# Minibinder variants against Moorella GrpE

The target is protein GrpE from Moorella.

Target sequence: MKDEMTCPEPGPGAAAPETTGAGTTGDEPVPAKGGAGPEQAEAMDAAGEIVNLTEEINSLRAEVENKTAALAELQQRYLRLQADFDNYRKRTRREQEELTRMAAARLITSLLPVLDNLERALAAVTDNKAEGLATGVEMTLRQLKEILEQEGLTPIAALGQPFNPELHEAVAREETENPEQANMVVAEFRRGYTLKGKLLRPAMVKVAVAGATVKENGQEVDKDE

Starting binder sequence: MNVIEMQRALAKMISPLPPEDQAEIYRFMAESLRESGRDDDDTRELLRFFERMIEILEEEIAS

This is the structural model for those sequences.
Amino acid sequence: MKDEMTCPEPGPGAAAPETTGAGTTGDEPVPAKGGAGPEQAEAMDAAGEIVNLTEEINSLRAEVENKTAALAELQQRYLRLQADFDNYRKRTRREQEELTRMAAARLITSLLPVLDNLERALAAVTDNKAEGLATGVEMTLRQLKEILEQEGLTPIAALGQPFNPELHEAVAREETENPEQANMVVAEFRRGYTLKGKLLRPAMVKVAVAGATVKENGQEVDKDE
Amino acid sequence: MNVIEMQRALAKMISPLPPEDQAEIYRFMAESLRESGRDDDDTRELLRFFERMIEILEEEIAS
């Protein structure tokens, strides 16, 4: 079939409709009841054709309406499917990013002991001026910190801060008579870290606690307990 | 970042040092991982990498 067609609805209904001259088809008219004469028989034939064409037009209009409705439904389903696919793509990308973040978190956690021991080694260098190795250790520590910071590693502030159970792990306590120092971090034994805002490892700290000793006359603190 | 990318970053970071210092830093890192007691795949892969680098550097120093 090669007619794709053109839609030839050239609006102007130039419906010069039947120049067919002729209705001619002579078709046997519907019964001529005698009194009807030929002109009336022809009129009844034409009326019958009009009725038949009208019914065919109405049938075709109904079919067009049905197909138009079916097309609209299909288009609506296509748009919904497209939206569902876009949502699936967004969800899948987020899941992949989370898996990548979790893998980085495990790897970085594996390296924290190395970071701790490099810092400890540098803190122990006091008398050795054989600077080659100490300089190499310092450079290595600095560059490792930079790499891990680029991945989102952030040290947890501990010394001099109020104890925060979400970020700090108290492994030792120290009594203080100064109420302003109660619940403060007074020593850090191991640095804690967050990775992209999530806790990776808490800081291990010593916390000051209010002494239970009652200073019977000095401070009212004595009675608190 | 994965273990291979971390290995490359560490090697690039350490490579400017003299070979003796490189080997000592790799030994220090390997020992730190051994002392940590971790036994996951990433830790084992990093340990194998550090041990291989130590072996290469010791051959270079000995020549």

The structures and binding effects described here, however plausible, are computed rather than measured.

## Trial 1: N2->T and R38->N

With N2->T and R38->N together, the binder comes out ahead of the starting design in the prediction. Binder position 2 only grazes target L107, before and after. Loop residue R38 rests against target T109 and S110, whereas N38 just brushes target P113, and binder I14 gains contact with target T140. Neither change can be credited alone, and both are carried forward.

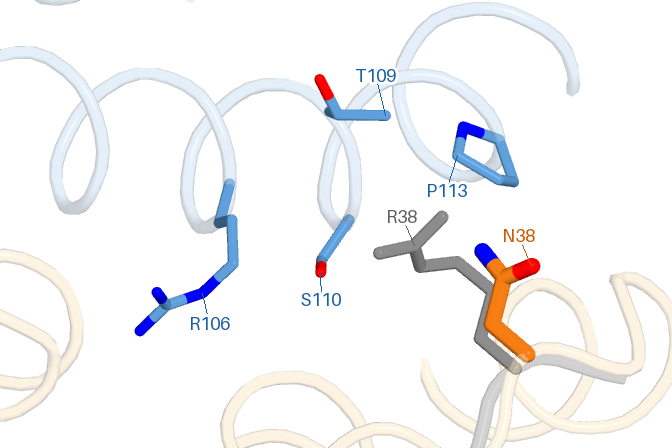
R38->N, with the old side chain gray, the new one orange, and target R106, T109, S110 and P113 blue. Dashes in these pictures mark polar contacts in a single prediction; the text follows the consensus of the predictions, so the two can differ.

## Trial 2: L46->I

L46->I, in the binder's third helix, ranks worse than the best design so far. Leucine lies against target L107 and L111, while isoleucine keeps only L107. Branching nearer the backbone may put L111 out of reach. L46 stays.

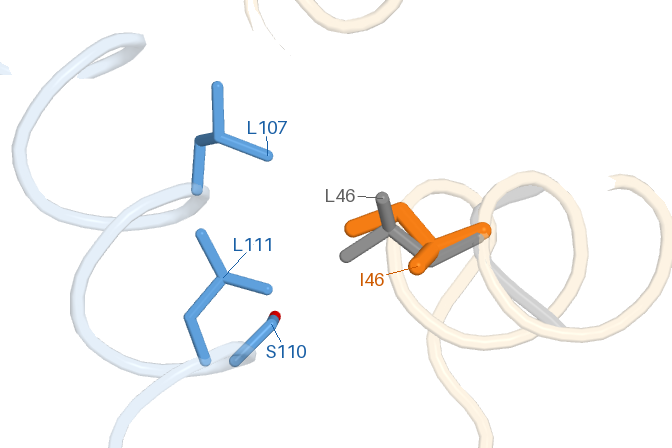
L46->I beside target L107, S110 and L111.

## Trial 3: M1->K and D40->Q

The variant with M1->K and D40->Q is expected to be a much weaker binder, and both changes are dropped. Beforehand, binder M1 rests on target I147 and E151, and loop residue D40 lightly touches target S110. The variant cannot be placed reliably, so its contacts are unknown. A charge beside the target's nonpolar I147 could be costly, but the two effects are not separated.

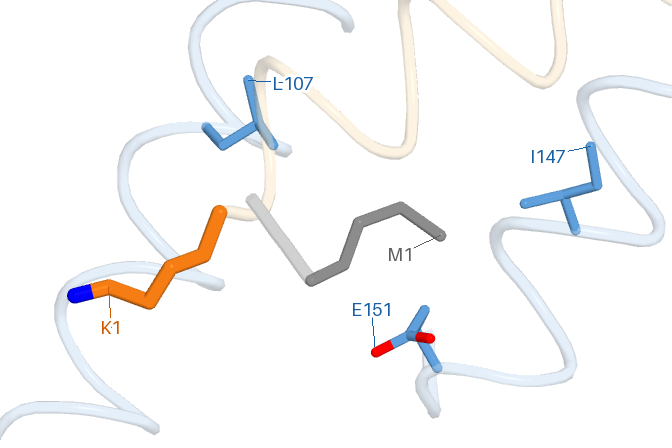
M1->K, laid onto the earlier design's pose, with target L107, I147 and E151.

## Trial 4: L17->F

L17->F is predicted to stabilize the complex and is carried forward. From the loop after the binder's first helix, leucine meets target G136, while phenylalanine covers M139 as well. Glycine has no side chain, so it plausibly leaves a shallow hollow that a flat ring fills better. Binder M6 also gains contact with target L144, while binder I25 loses target V137.

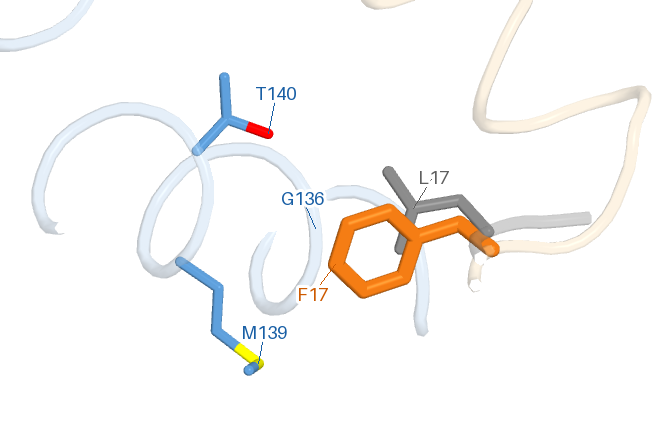
L17->F near target G136, M139 and T140.

## Trial 5: S32->G

For S32->G, in the binder's second helix, the predicted effect is positive, and the change is kept. Serine sits against target V114 and N117 and hydrogen bonds to the latter; glycine only skims target P113 and N117. Binder F28 loses packing against target N117 and L118, and binder T43 loses its hydrogen bond to target S110.

In exchange, binder L10 reaches target L144, and binder I25 meets target V137 and T140. Glycine usually costs helix stability, but removing this side chain may let the nonpolar surfaces settle together.

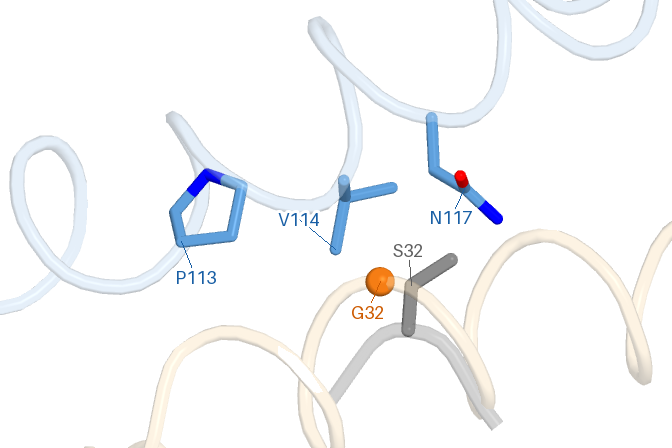
S32->G opposite target P113, V114 and N117.

## Trial 6: I25->V

I25->V ranks about level with the best design so far and is not adopted. In the binder's second helix, valine keeps target V137 and T140 but gives up G136. A new contact between binder F17 and target T135 may compensate.

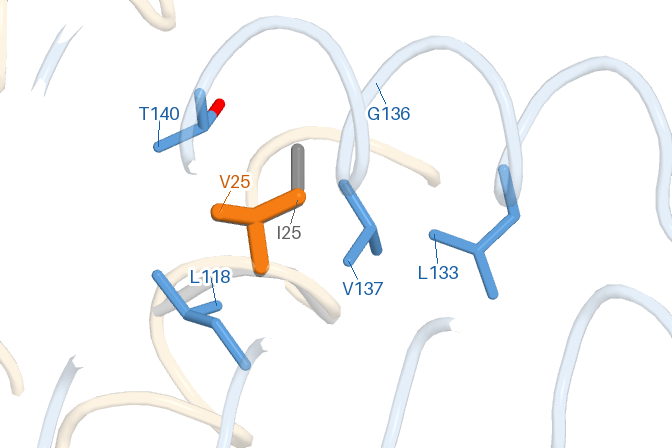
I25->V among target L118, L133, G136, V137 and T140.

## Trial 7: L33->V

L33->V, also in the second helix, has a roughly neutral predicted effect. Leucine presses against target V114, whereas valine only grazes it and P113. Gains elsewhere may offset this: binder E31 forms a salt bridge with target R120, binder T43 hydrogen bonds to target S110, and binder F50 reaches target V114. L33 stays.

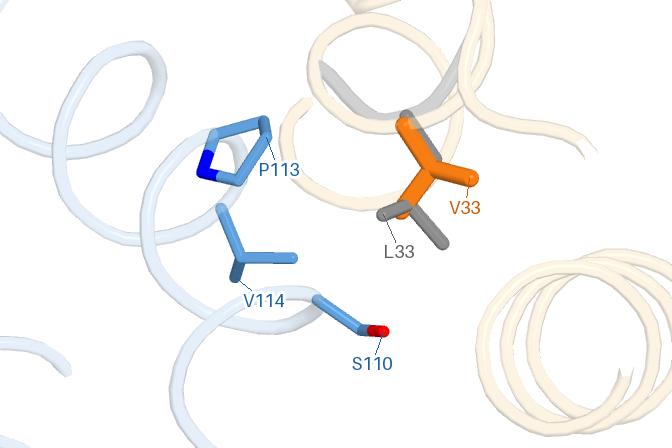
L33->V with target S110, P113 and V114.

## Trial 8: E24->D

E24->D comes out about even in the prediction, so E24 remains. Both side chains reach target L133 from the binder's second helix, suggesting that this contact does not need the extra length. A salt bridge between binder E31 and target R120 appears without evident benefit.

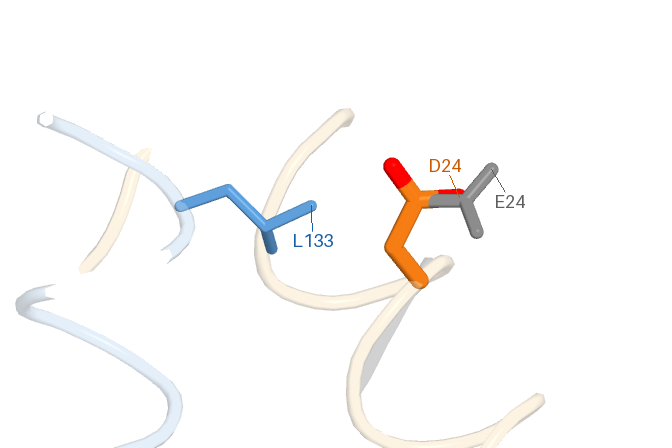
E24->D next to target L133.

## Trial 9: D21->S

With D21->S, the binder is expected to be about as strong as before. Aspartate, early in the second helix, leans on target L133, while serine makes only glancing contact with target G132 and L133. The lost packing seems to matter little. D21 is retained.

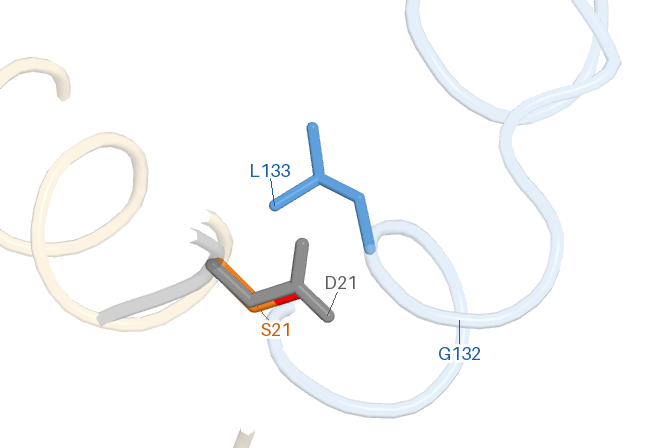
D21->S beside target G132 and L133.

## Trial 10: E35->Q

E35->Q leaves the ranking essentially unchanged and is not kept. The second-helix glutamate forms a salt bridge with target R120; neutral glutamine loses it and merely brushes target N117. The bridge apparently adds little, perhaps because water competes for both charges.

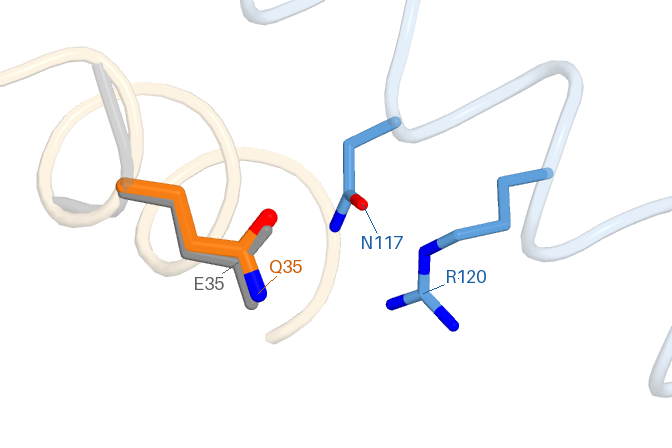
E35->Q near target N117 and R120.

## Trial 11: G32->S and E35->K

Together, G32->S and E35->K are predicted to destabilize the complex, and neither is kept. Binder S32 regains target V114 and its hydrogen bond to N117, while binder K35 loses the bridge to target R120 and finds no steady partner.

The exchange in trial 5 largely reverses. Binder F28 and T43 recover target L118 and S110, respectively, but binder L10 leaves target L144, and binder I25 leaves target V137 and T140. That points to the serine, although repulsion between lysine and target R120 may contribute.

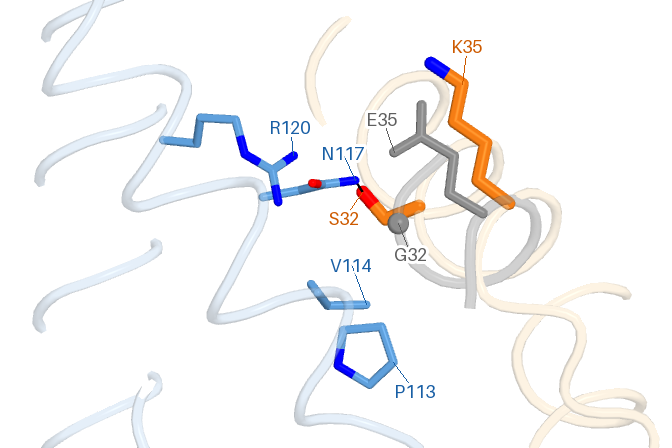
G32->S and E35->K with target P113, V114, N117 and R120.

## Trial 12: D21->Y

D21->Y ranks about the same as the best design so far, which keeps D21. Tyrosine adds target G132 to the existing contact with L133. Since serine is also neutral here, this binder position seems fairly indifferent to size and charge.

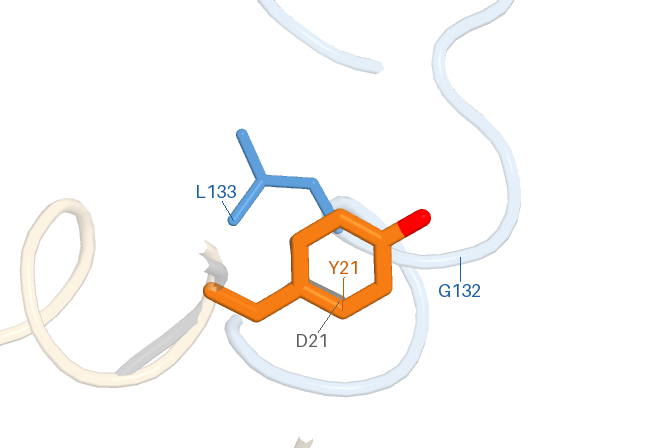
D21->Y alongside target G132 and L133.

## Trial 13: I14->F

I14->F, in the binder's first helix, comes out far behind in the prediction and is dropped. Both side chains contact target T140. Elsewhere, binder L10 loses target L144 and binder D42 loses target L107, while binder T43 gains a hydrogen bond to target S110. The bulky ring may shift the binder's helices, but the contacts alone do not explain so large a loss.

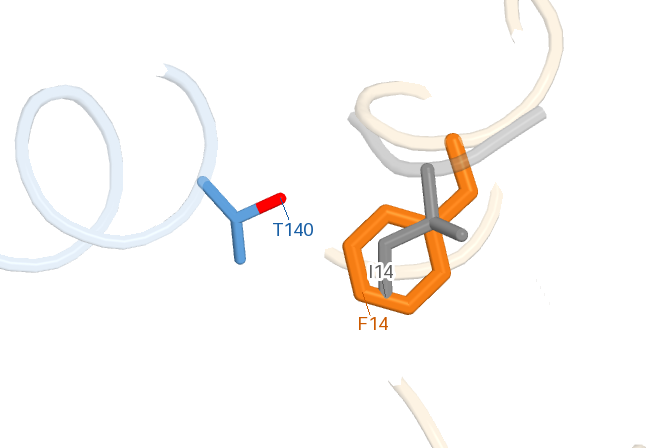
I14->F next to target T140.

## Trial 14: L46->F

For L46->F, the predicted effect is negligible, and L46 stays. In the best design so far, leucine rests on target L111; phenylalanine holds that contact and adds L107. Binder V3 replaces binder D42 against target L107, and binder D40 loses its hydrogen bond to target S110. Read with trial 2, this suggests that reaching target L111 is what matters here.

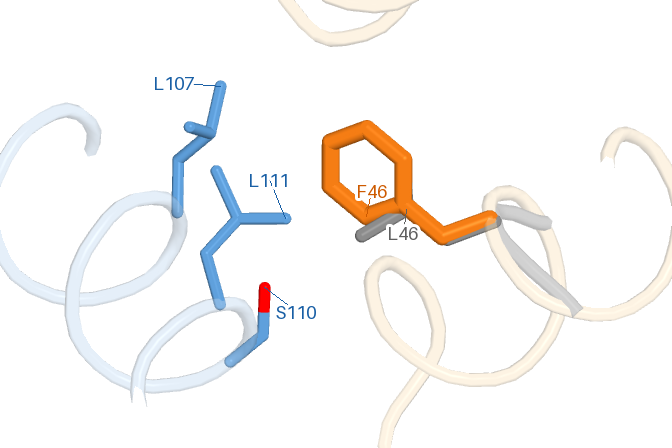
L46->F with target L107, S110 and L111.

## Trial 15: M6->V

M6->V is expected to leave binding about the same and is not adopted. From the binder's first helix, methionine spans target L111 and L144, while valine reaches only L111. New contacts may make up the difference: binder M1 with target L148, binder V3 with target L107, and a salt bridge from binder E31 to target R120.

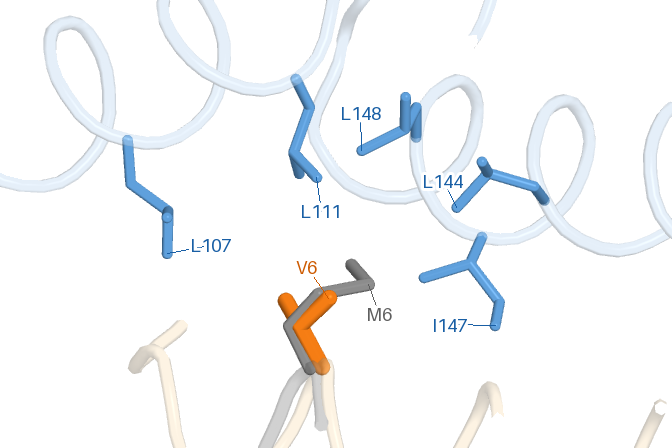
M6->V among target L107, L111, L144, I147 and L148.

## Trial 16: D40->S

D40->S comes out roughly level in the prediction, so D40 remains. Either loop residue hydrogen bonds to target S110, suggesting that the charge is dispensable. Added hydrogen bonds, from binder D42 to the backbone of target L107 and from binder T43 to target S110, bring no clear advantage.

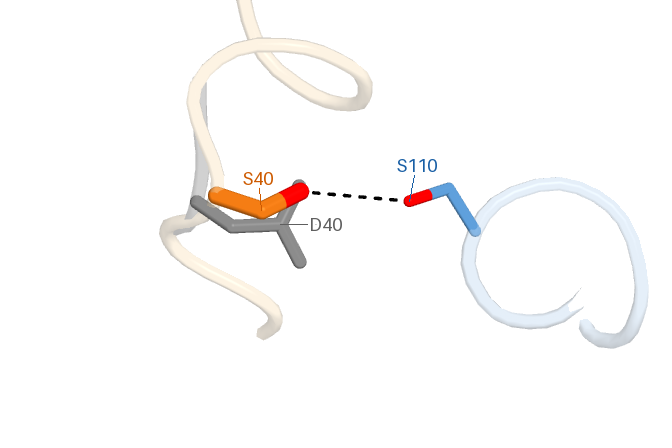
D40->S beside target S110.

## The final design and what the target wants

The best design overall, from trial 5, carries N2->T, L17->F, S32->G and R38->N. It ranks far better than the start, and its interface is predicted with confidence.

Final binder sequence: MTVIEMQRALAKMISPFPPEDQAEIYRFMAEGLRESGNDDDDTRELLRFFERMIEILEEEIAS

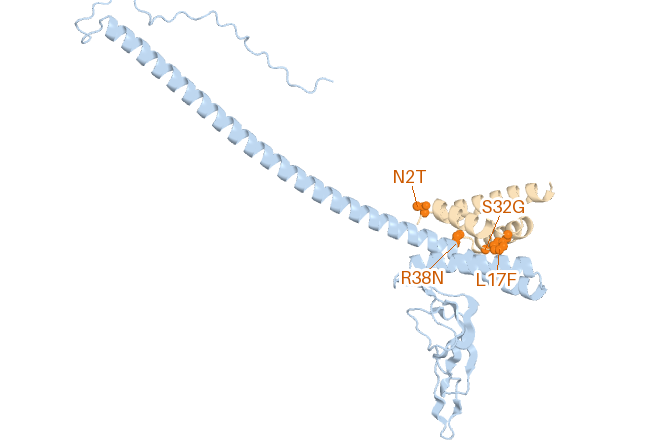
The final complex, with the target pale blue, the binder pale orange, and side chains that differ from the start as orange spheres.

The predictions favor a largely nonpolar face against the target's helices. Binder M6, L10, M13 and I14 together cover target L111, T140, Q143 and L144, while binder I25, F28, M29 and L33 cover a patch including target V114, L118, A121 and V137. Of these binder residues, L10, M13, F28 and M29 are never varied, so their importance is inferred from contacts alone.

On the binder, the predictions prefer phenylalanine to leucine at 17, glycine to serine at 32, and a side chain at 46 that reaches target L111, as leucine and phenylalanine do. They tolerate valine at 6, 25 or 33, and the individual changes tried at 21, 24, 35 and 40. Extra hydrogen bonds and salt bridges bring no consistent predicted gain. The binder changes to avoid are I14->F, L46->I, M1->K paired with D40->Q, and a return to S32, with or without E35->K.